# Mutational series of a nanobody designed against RelE

The target was the mRNA interferase toxin RelE from Pseudomonadota.

Target sequence: MGVEYVVEWDPKALKELRKLDGAVRLQFLKKLEERQGRPRVPGDALHGMKDCYKIKLRGAGYRLVYRVEDERIVILVLAIGKRERSLVYEQAGKR

Starting nanobody, numbered sequentially along the chain: QVQLVETGGGLVQPGGSLRLSCTASGFTLNLGAMNWVRQAPGKGLEWLSGIDLLDGSIYYVDSVKGRFTISRDNAKNTLYLQMNSLQPDDTAVYFCARAYLEVRGNPRAMDYWGQGTQVTVSS

Folding the sequences together gives this model.
Amino acid sequence: MGVEYVVEWDPKALKELRKLDGAVRLQFLKKLEERQGRPRVPGDALHGMKDCYKIKLRGAGYRLVYRVEDERIVILVLAIGKRERSLVYEQAGKR
Amino acid sequence: QVQLVETGGGLVQPGGSLRLSCTASGFTLNLGAMNWVRQAPGKGLEWLSGIDLLDGSIYYVDSVKGRFTISRDNAKNTLYLQMNSLQPDDTAVYFCARAYLEVRGNPRAMDYWGQGTQVTVSS
Repeated sequence: MGVEYVVEWDPKALKELRKLDGAVRLQFLKKLEERQGRPRVPGDALHGMKDCYKIKLRGAGYRLVYRVEDERIVILVLAIGKRERSLVYEQAGKR
Repeated sequence: QVQLVETGGGLVQPGGSLRLSCTASGFTLNLGAMNWVRQAPGKGLEWLSGIDLLDGSIYYVDSVKGRFTISRDNAKNTLYLQMNSLQPDDTAVYFCARAYLEVRGNPRAMDYWGQGTQVTVSS
């Protein structure tokens, strides 16, 4: 198996994670762990945001946006929020 | 596949020190929480210390506070427990364990366990 990426957090994204219900937070942490071995998932690539990908949770309406930084072997979590009207993606773009 | 391997146990005289190591493979020690738990002969599991891998917060059970120090080395994917001023009632098998959520004081919430390392404190 290849190299495993280290997850890092924008401070605002970590704050957003901690505000989530525990069940939702657990689902995101499990999915991030799954992505650490292969973080570039073509079906989740974000148009207009280079090297950025999303994780979505069915039913909960939340999105987690991260950037893959291959030079540092890092997944940088940029934002977590509801999917409505690109708000989470706009927040990720400013970070 | 996830593995946790403890090393550093052994026989030590009262008042002595040991440093335990827990090396992870198959995952990176930067999500969830890592914990040290021990089991003395004929007794149940006792949570000792934990570190929240997201923000680095560190917690101890009162009985070991000031004597034991948890730490980690991300480059080596390794968790440590420095144990000082050891006494005979510290004799136990020591486990490292992971939980997806911070779980202070609750060994039943751990989802991965190492095999354990024996620490024996006797004259």

All structures and binding outcomes described here were computed, and none was measured.

(1) The first variant carried G26->Y in CDR1, where the glycine only grazed target E4. The predicted interaction was weakened, and the starting design remained the running best. The variant could not be placed on the target with confidence, so no contact explained the loss.

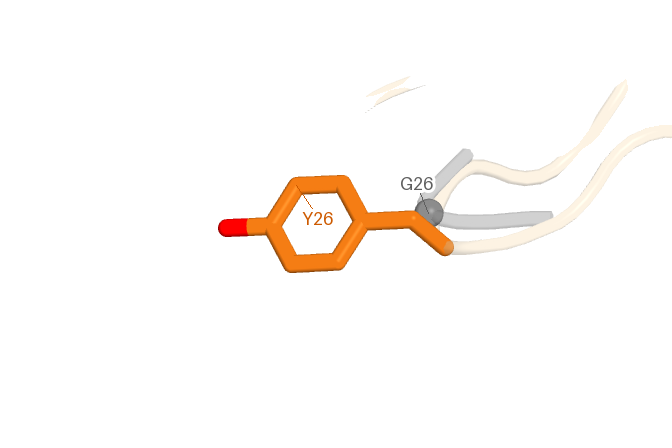
G26->Y overlaid on the earlier pose, with the old side chain in gray and the new in orange; target residues, blue in other close-ups, are too distant to be drawn. Throughout, dashed lines are the polar contacts of just the one model drawn; only those that persist from model to model count as bonds in the text.

(2) N30->L replaced a CDR1 asparagine that lay against target strand residues V6 and V7 and hydrogen-bonded to the V7 backbone and to Q36. In predicted binding, the mutation made the binder inferior to the running best, and it was dropped. No reliable pose emerged, but a leucine side chain cannot form hydrogen bonds, which probably accounted for the decline.

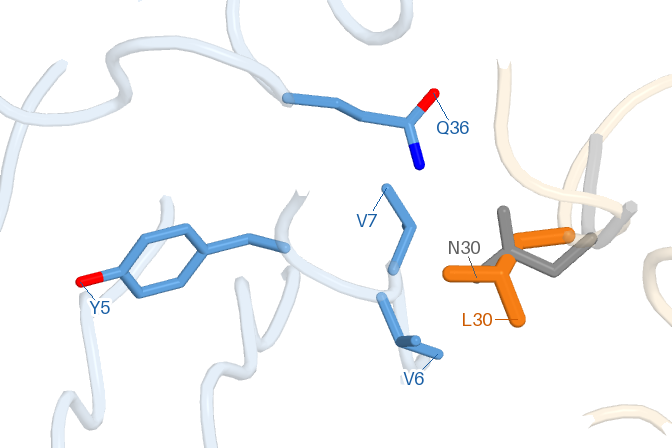
N30->L overlaid on the earlier pose, beside target Y5, V6, V7 and Q36.

(3) L101->V shortened a CDR3 residue that rested on R25 in a target helix. The valine form was predicted to perform worse than the running best, and leucine stayed. Its placement was uncertain, although the shorter, beta-branched side chain may have reached the helix less easily.

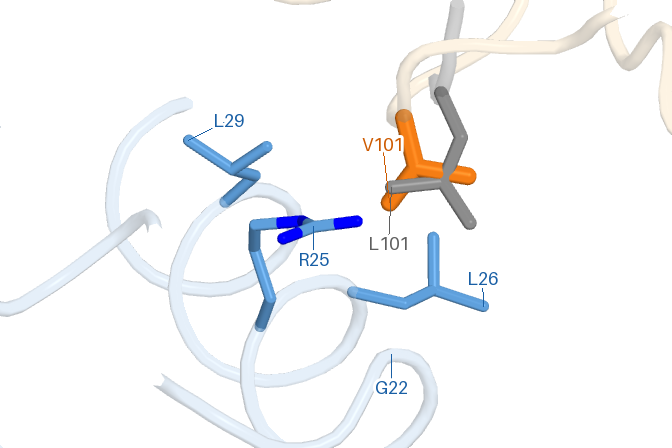
L101->V with target G22, R25, L26 and L29.

(4) L54->I and Y100->P were introduced together. In CDR2, L54 had touched target W9 and L14; in CDR3, Y100 had lain along target L26, L29, K30 and E33, with a hydrogen bond to E33. The modelled complex appeared far more stable than the running best, and both mutations were carried forward. Binder I54 now met target W9 and L29, while P100 touched only L26. Removing a bulky ring may have let CDR3 settle against the helix, but neither mutation was tested alone, so the gain could not be assigned.

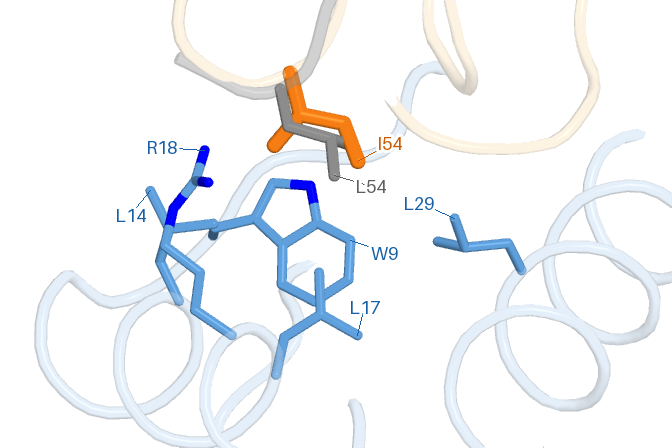
L54->I with target W9, L14, L17, R18 and L29.

(5) D52->L altered a CDR2 aspartate that had formed a salt bridge with target R18 in the starting design but had no persistent target contact in the running best. Carrying leucine, the binder was expected to bind far worse, and the mutation was discarded. No dependable pose was available to explain this. The aspartate may have supported the loop's shape or supplied a favorable charge near R18.

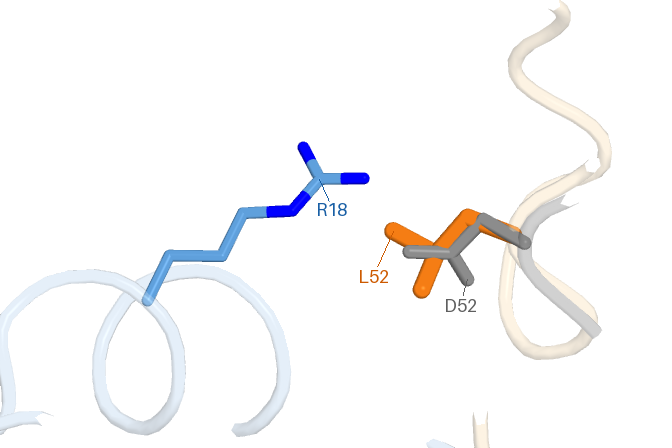
D52->L with target R18.

(6) L31->R was paired with L101->W. In CDR1, L31 had nestled against target V7, L32 and E33, while binder L101 touched R25 and L26. The variant was predicted to be strongly affinity-lowering, and neither mutation was kept. Its binding geometry was unresolved. Placing a charged arginine among largely nonpolar contacts was a plausible cost, though the tryptophan could also have contributed.

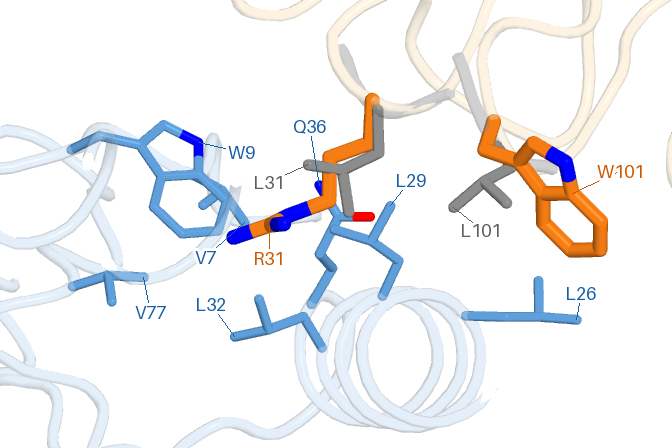
L31->R and L101->W overlaid on the earlier pose, among target V7, W9, L26, L29, L32 and Q36.

(7) I54->Y put an aromatic ring where the binder's isoleucine contacted target W9 and L29. In this variant the computed interaction was greatly weakened, so isoleucine was retained. No trustworthy pose was obtained; tyrosine was perhaps too large or too polar for a hydrophobic patch that had accommodated leucine and isoleucine.

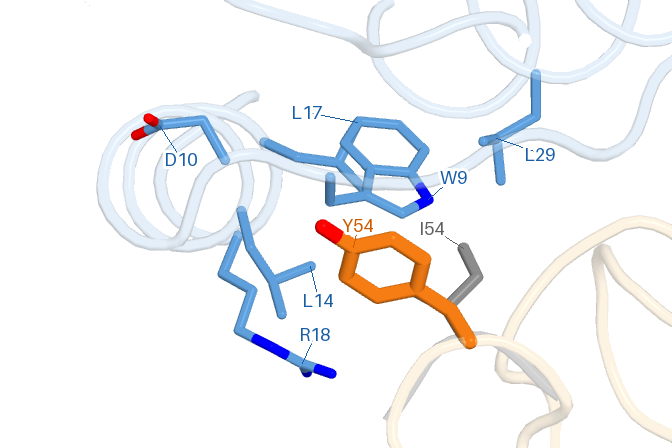
I54->Y overlaid on the earlier pose, near target W9, L14, L17, R18 and L29.

(8) P100->L replaced the CDR3 proline, whose only partner was target L26. In predicted binding, leucine made the binder superior to the running best, and it was adopted. Binder L100 reached target L26, L29 and K30, and its neighbor L101 gained a contact with target G22. The longer aliphatic side chain probably covered more of the helix's nonpolar surface, including the hydrocarbon stem of K30.

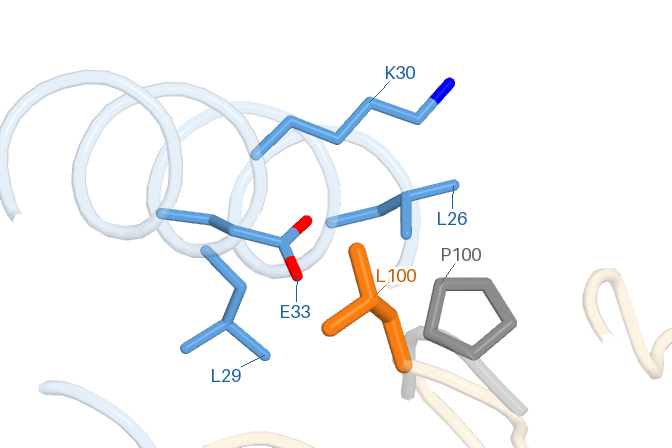
P100->L with target L26, L29, K30 and E33.

(9) L100->F enlarged the binder residue that now lay against target L26, L29 and K30. The phenylalanine form was predicted to perform far worse than the running best and was rejected. The ring kept those partners and added E33, much like the original tyrosine, so lost contacts were not the explanation. A rigid aromatic group may instead have crowded the helix or strained the loop.

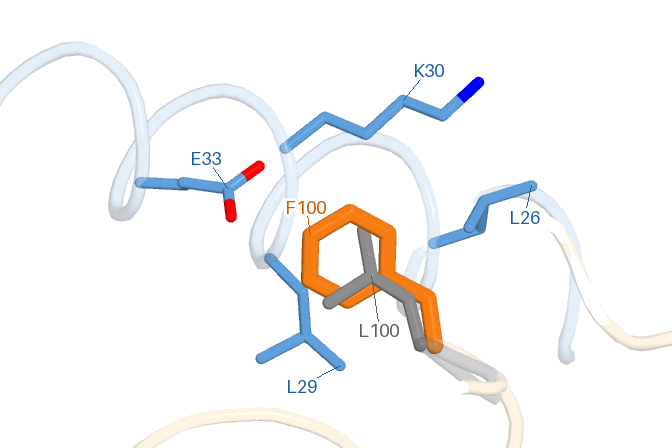
L100->F with target L26, L29, K30 and E33.

(10) D55->S and L101->Y were combined. In CDR2, D55 had leaned on target R18 and formed a salt bridge with it, while binder L101 touched G22, R25 and L26. The modelled complex appeared less stable than the running best, and both mutations were set aside. S55 hardly reached R18, Y101 retained only L26, and binder I54 lost a contact it had by then made with target L14. Either the missing charge or a poorer fit on the helix could have been responsible.

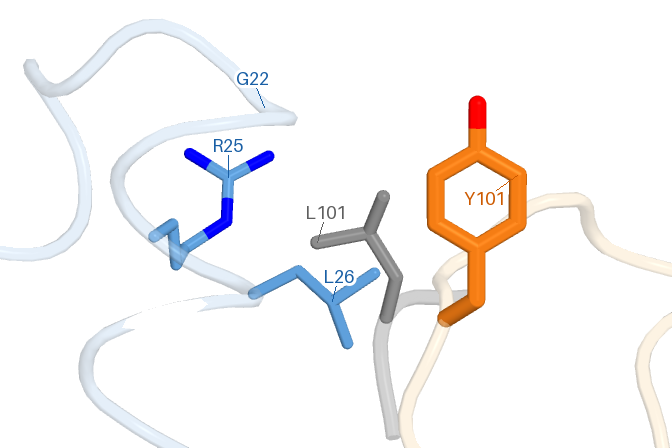
L101->Y with target G22, R25 and L26.

(11) L101->W was next tested alone, replacing the binder leucine that contacted target G22, R25 and L26. With tryptophan, the binder was expected to bind worse than the running best, which was unchanged. The indole touched the same residues, so the contacts offered no explanation. Together with the valine result, this suggested that the site suited leucine's intermediate size and shape.

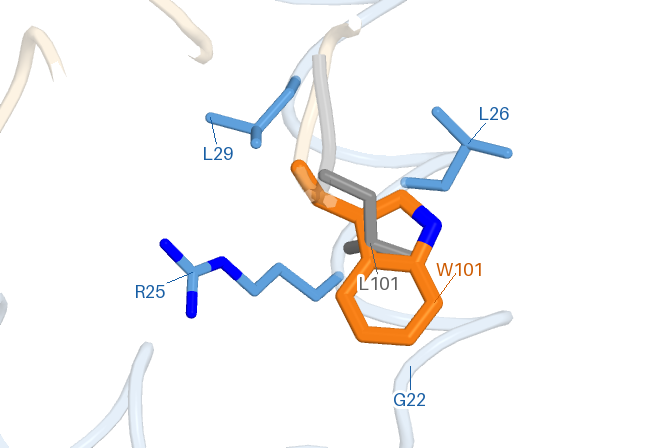
L101->W with target G22, R25, L26 and L29.

(12) D55->G removed the binder side chain that was salt-bridged to target R18. The prediction classed the variant as sharply affinity-lowering, and aspartate was kept. Glycine made only marginal contact with R18, as serine had. Loss of the charge pair was the likely cause, perhaps compounded by greater flexibility in CDR2.

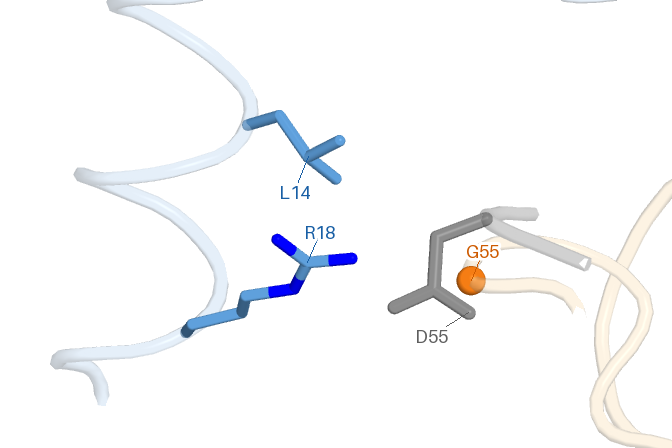
D55->G with target L14 and R18.

(13) L31->V trimmed the CDR1 leucine seated against target V7, L32 and E33. The predicted interaction was severely weakened, and the mutation was not retained. The variant had no well-defined pose. Since valine is also nonpolar, hydrophobicity alone seemed insufficient here, and leucine's reach or branching probably mattered.

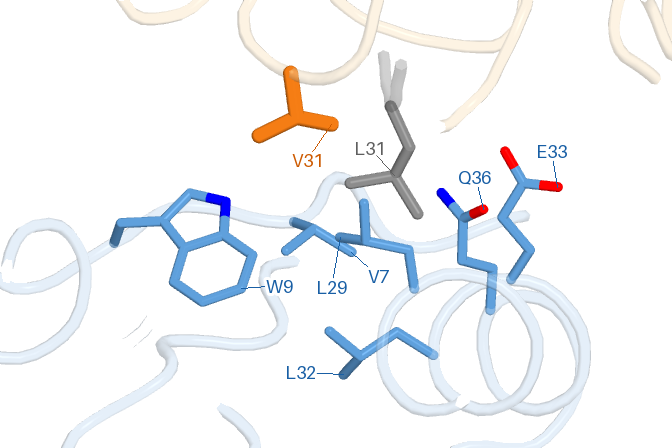
L31->V with target V7, W9, L29, L32, E33 and Q36.

(14) T28->L exchanged a CDR1 threonine that hydrogen-bonded to target E4 for a nonpolar residue. In computed binding, the mutation made the binder superior to the running best, and it was carried forward. L28 gave up the hydrogen bond and settled against target E4 and V6. Covering the valine presumably repaid the loss of a polar bond for which water could readily compete.

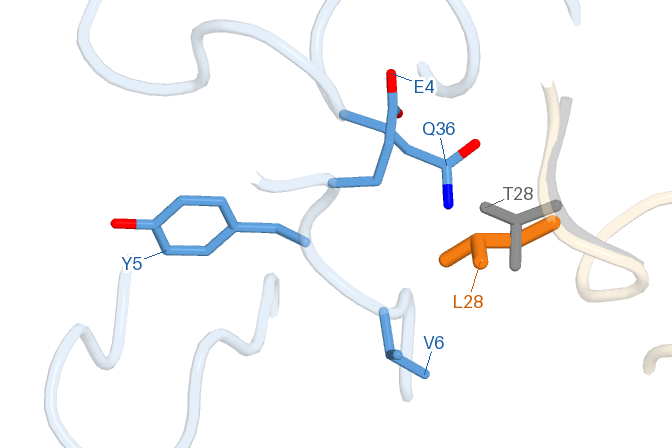
T28->L with target E4, Y5, V6 and Q36.

(15) N30->D placed a charge on the binder residue that still touched target V6 and V7 and hydrogen-bonded to the V7 backbone and Q36. The aspartate form was predicted to perform far worse than the running best, so asparagine remained. No pose could be assigned confidently. Aspartate has nearly the same shape but lacks the amide's donor group, as did leucine, suggesting that hydrogen-bond donation was important here.

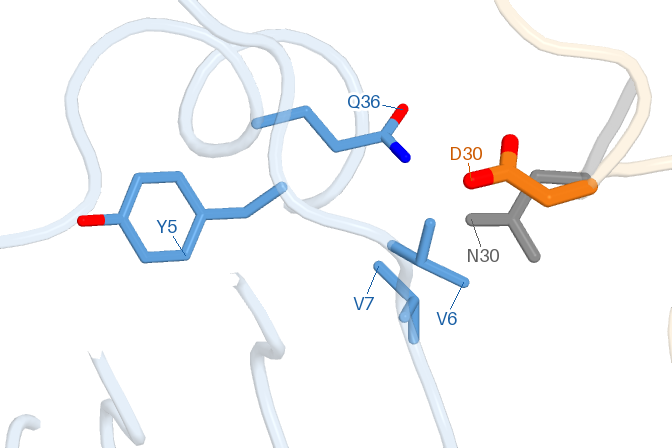
N30->D overlaid on the earlier pose, beside target Y5, V6, V7 and Q36.

(16) L28->F was combined with Y112->E. Binder L28 had rested on target E4 and V6, whereas Y112 in CDR3 only brushed E33. The modelled complex appeared far less stable than the running best, and neither mutation was adopted. F28 kept only V6, E112 made no lasting target contact, and binder L100 lost its contact with target L29. The ring may have fitted poorly, or the glutamate may have been repelled by target E33; the two effects could not be separated.

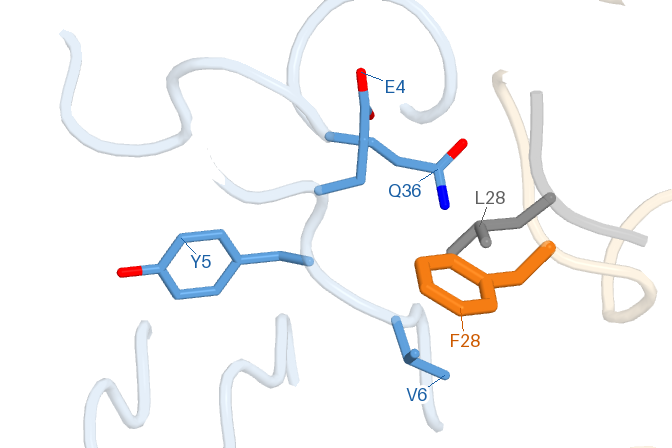
L28->F with target E4, Y5, V6 and Q36.

The best design overall was variant 14, which differed from the start by T28->L, L54->I and Y100->L. It was predicted to bind far better than the starting design, and its interface was modelled with confidence.

Final sequence: QVQLVETGGGLVQPGGSLRLSCTASGFLLNLGAMNWVRQAPGKGLEWLSGIDLIDGSIYYVDSVKGRFTISRDNAKNTLYLQMNSLQPDDTAVYFCARALLEVRGNPRAMDYWGQGTQVTVSS

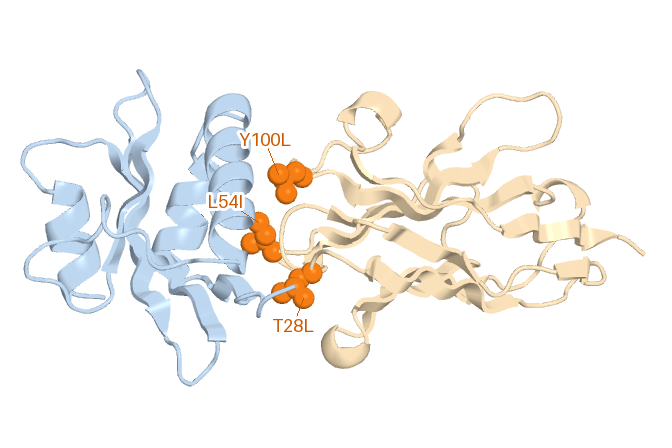
The final complex, with the target in pale blue, the binder in pale orange and the side chains that differ from the start as orange spheres.

Against RelE, the predictions favored medium-sized aliphatic side chains arranged around a few specific polar contacts. In CDR1, these were L28 against target E4 and V6, L31 against V7, L32 and E33, and the N30 amide bonded to the V7 backbone and Q36. In CDR3, they favored leucines at 100 and 101 along the target helix from G22 to K30, beside a salt bridge from binder R98 to target E33 that was never varied. In CDR2, I54 covered target W9 and L14, although its advantage over leucine was not isolated. Binder D52 and D55 were also best retained, even though neither showed a steady bridge to target R18 in the final model.

The changes to avoid, according to the predictions, were aromatic rings at binder positions 26, 54, 100 and 101, shortening of L31 or L101 to valine, and loss of the N30 amide or either of those aspartates. Arginine at 31, phenylalanine at 28 and glutamate at 112 were also suspect, but each was tested only alongside another mutation.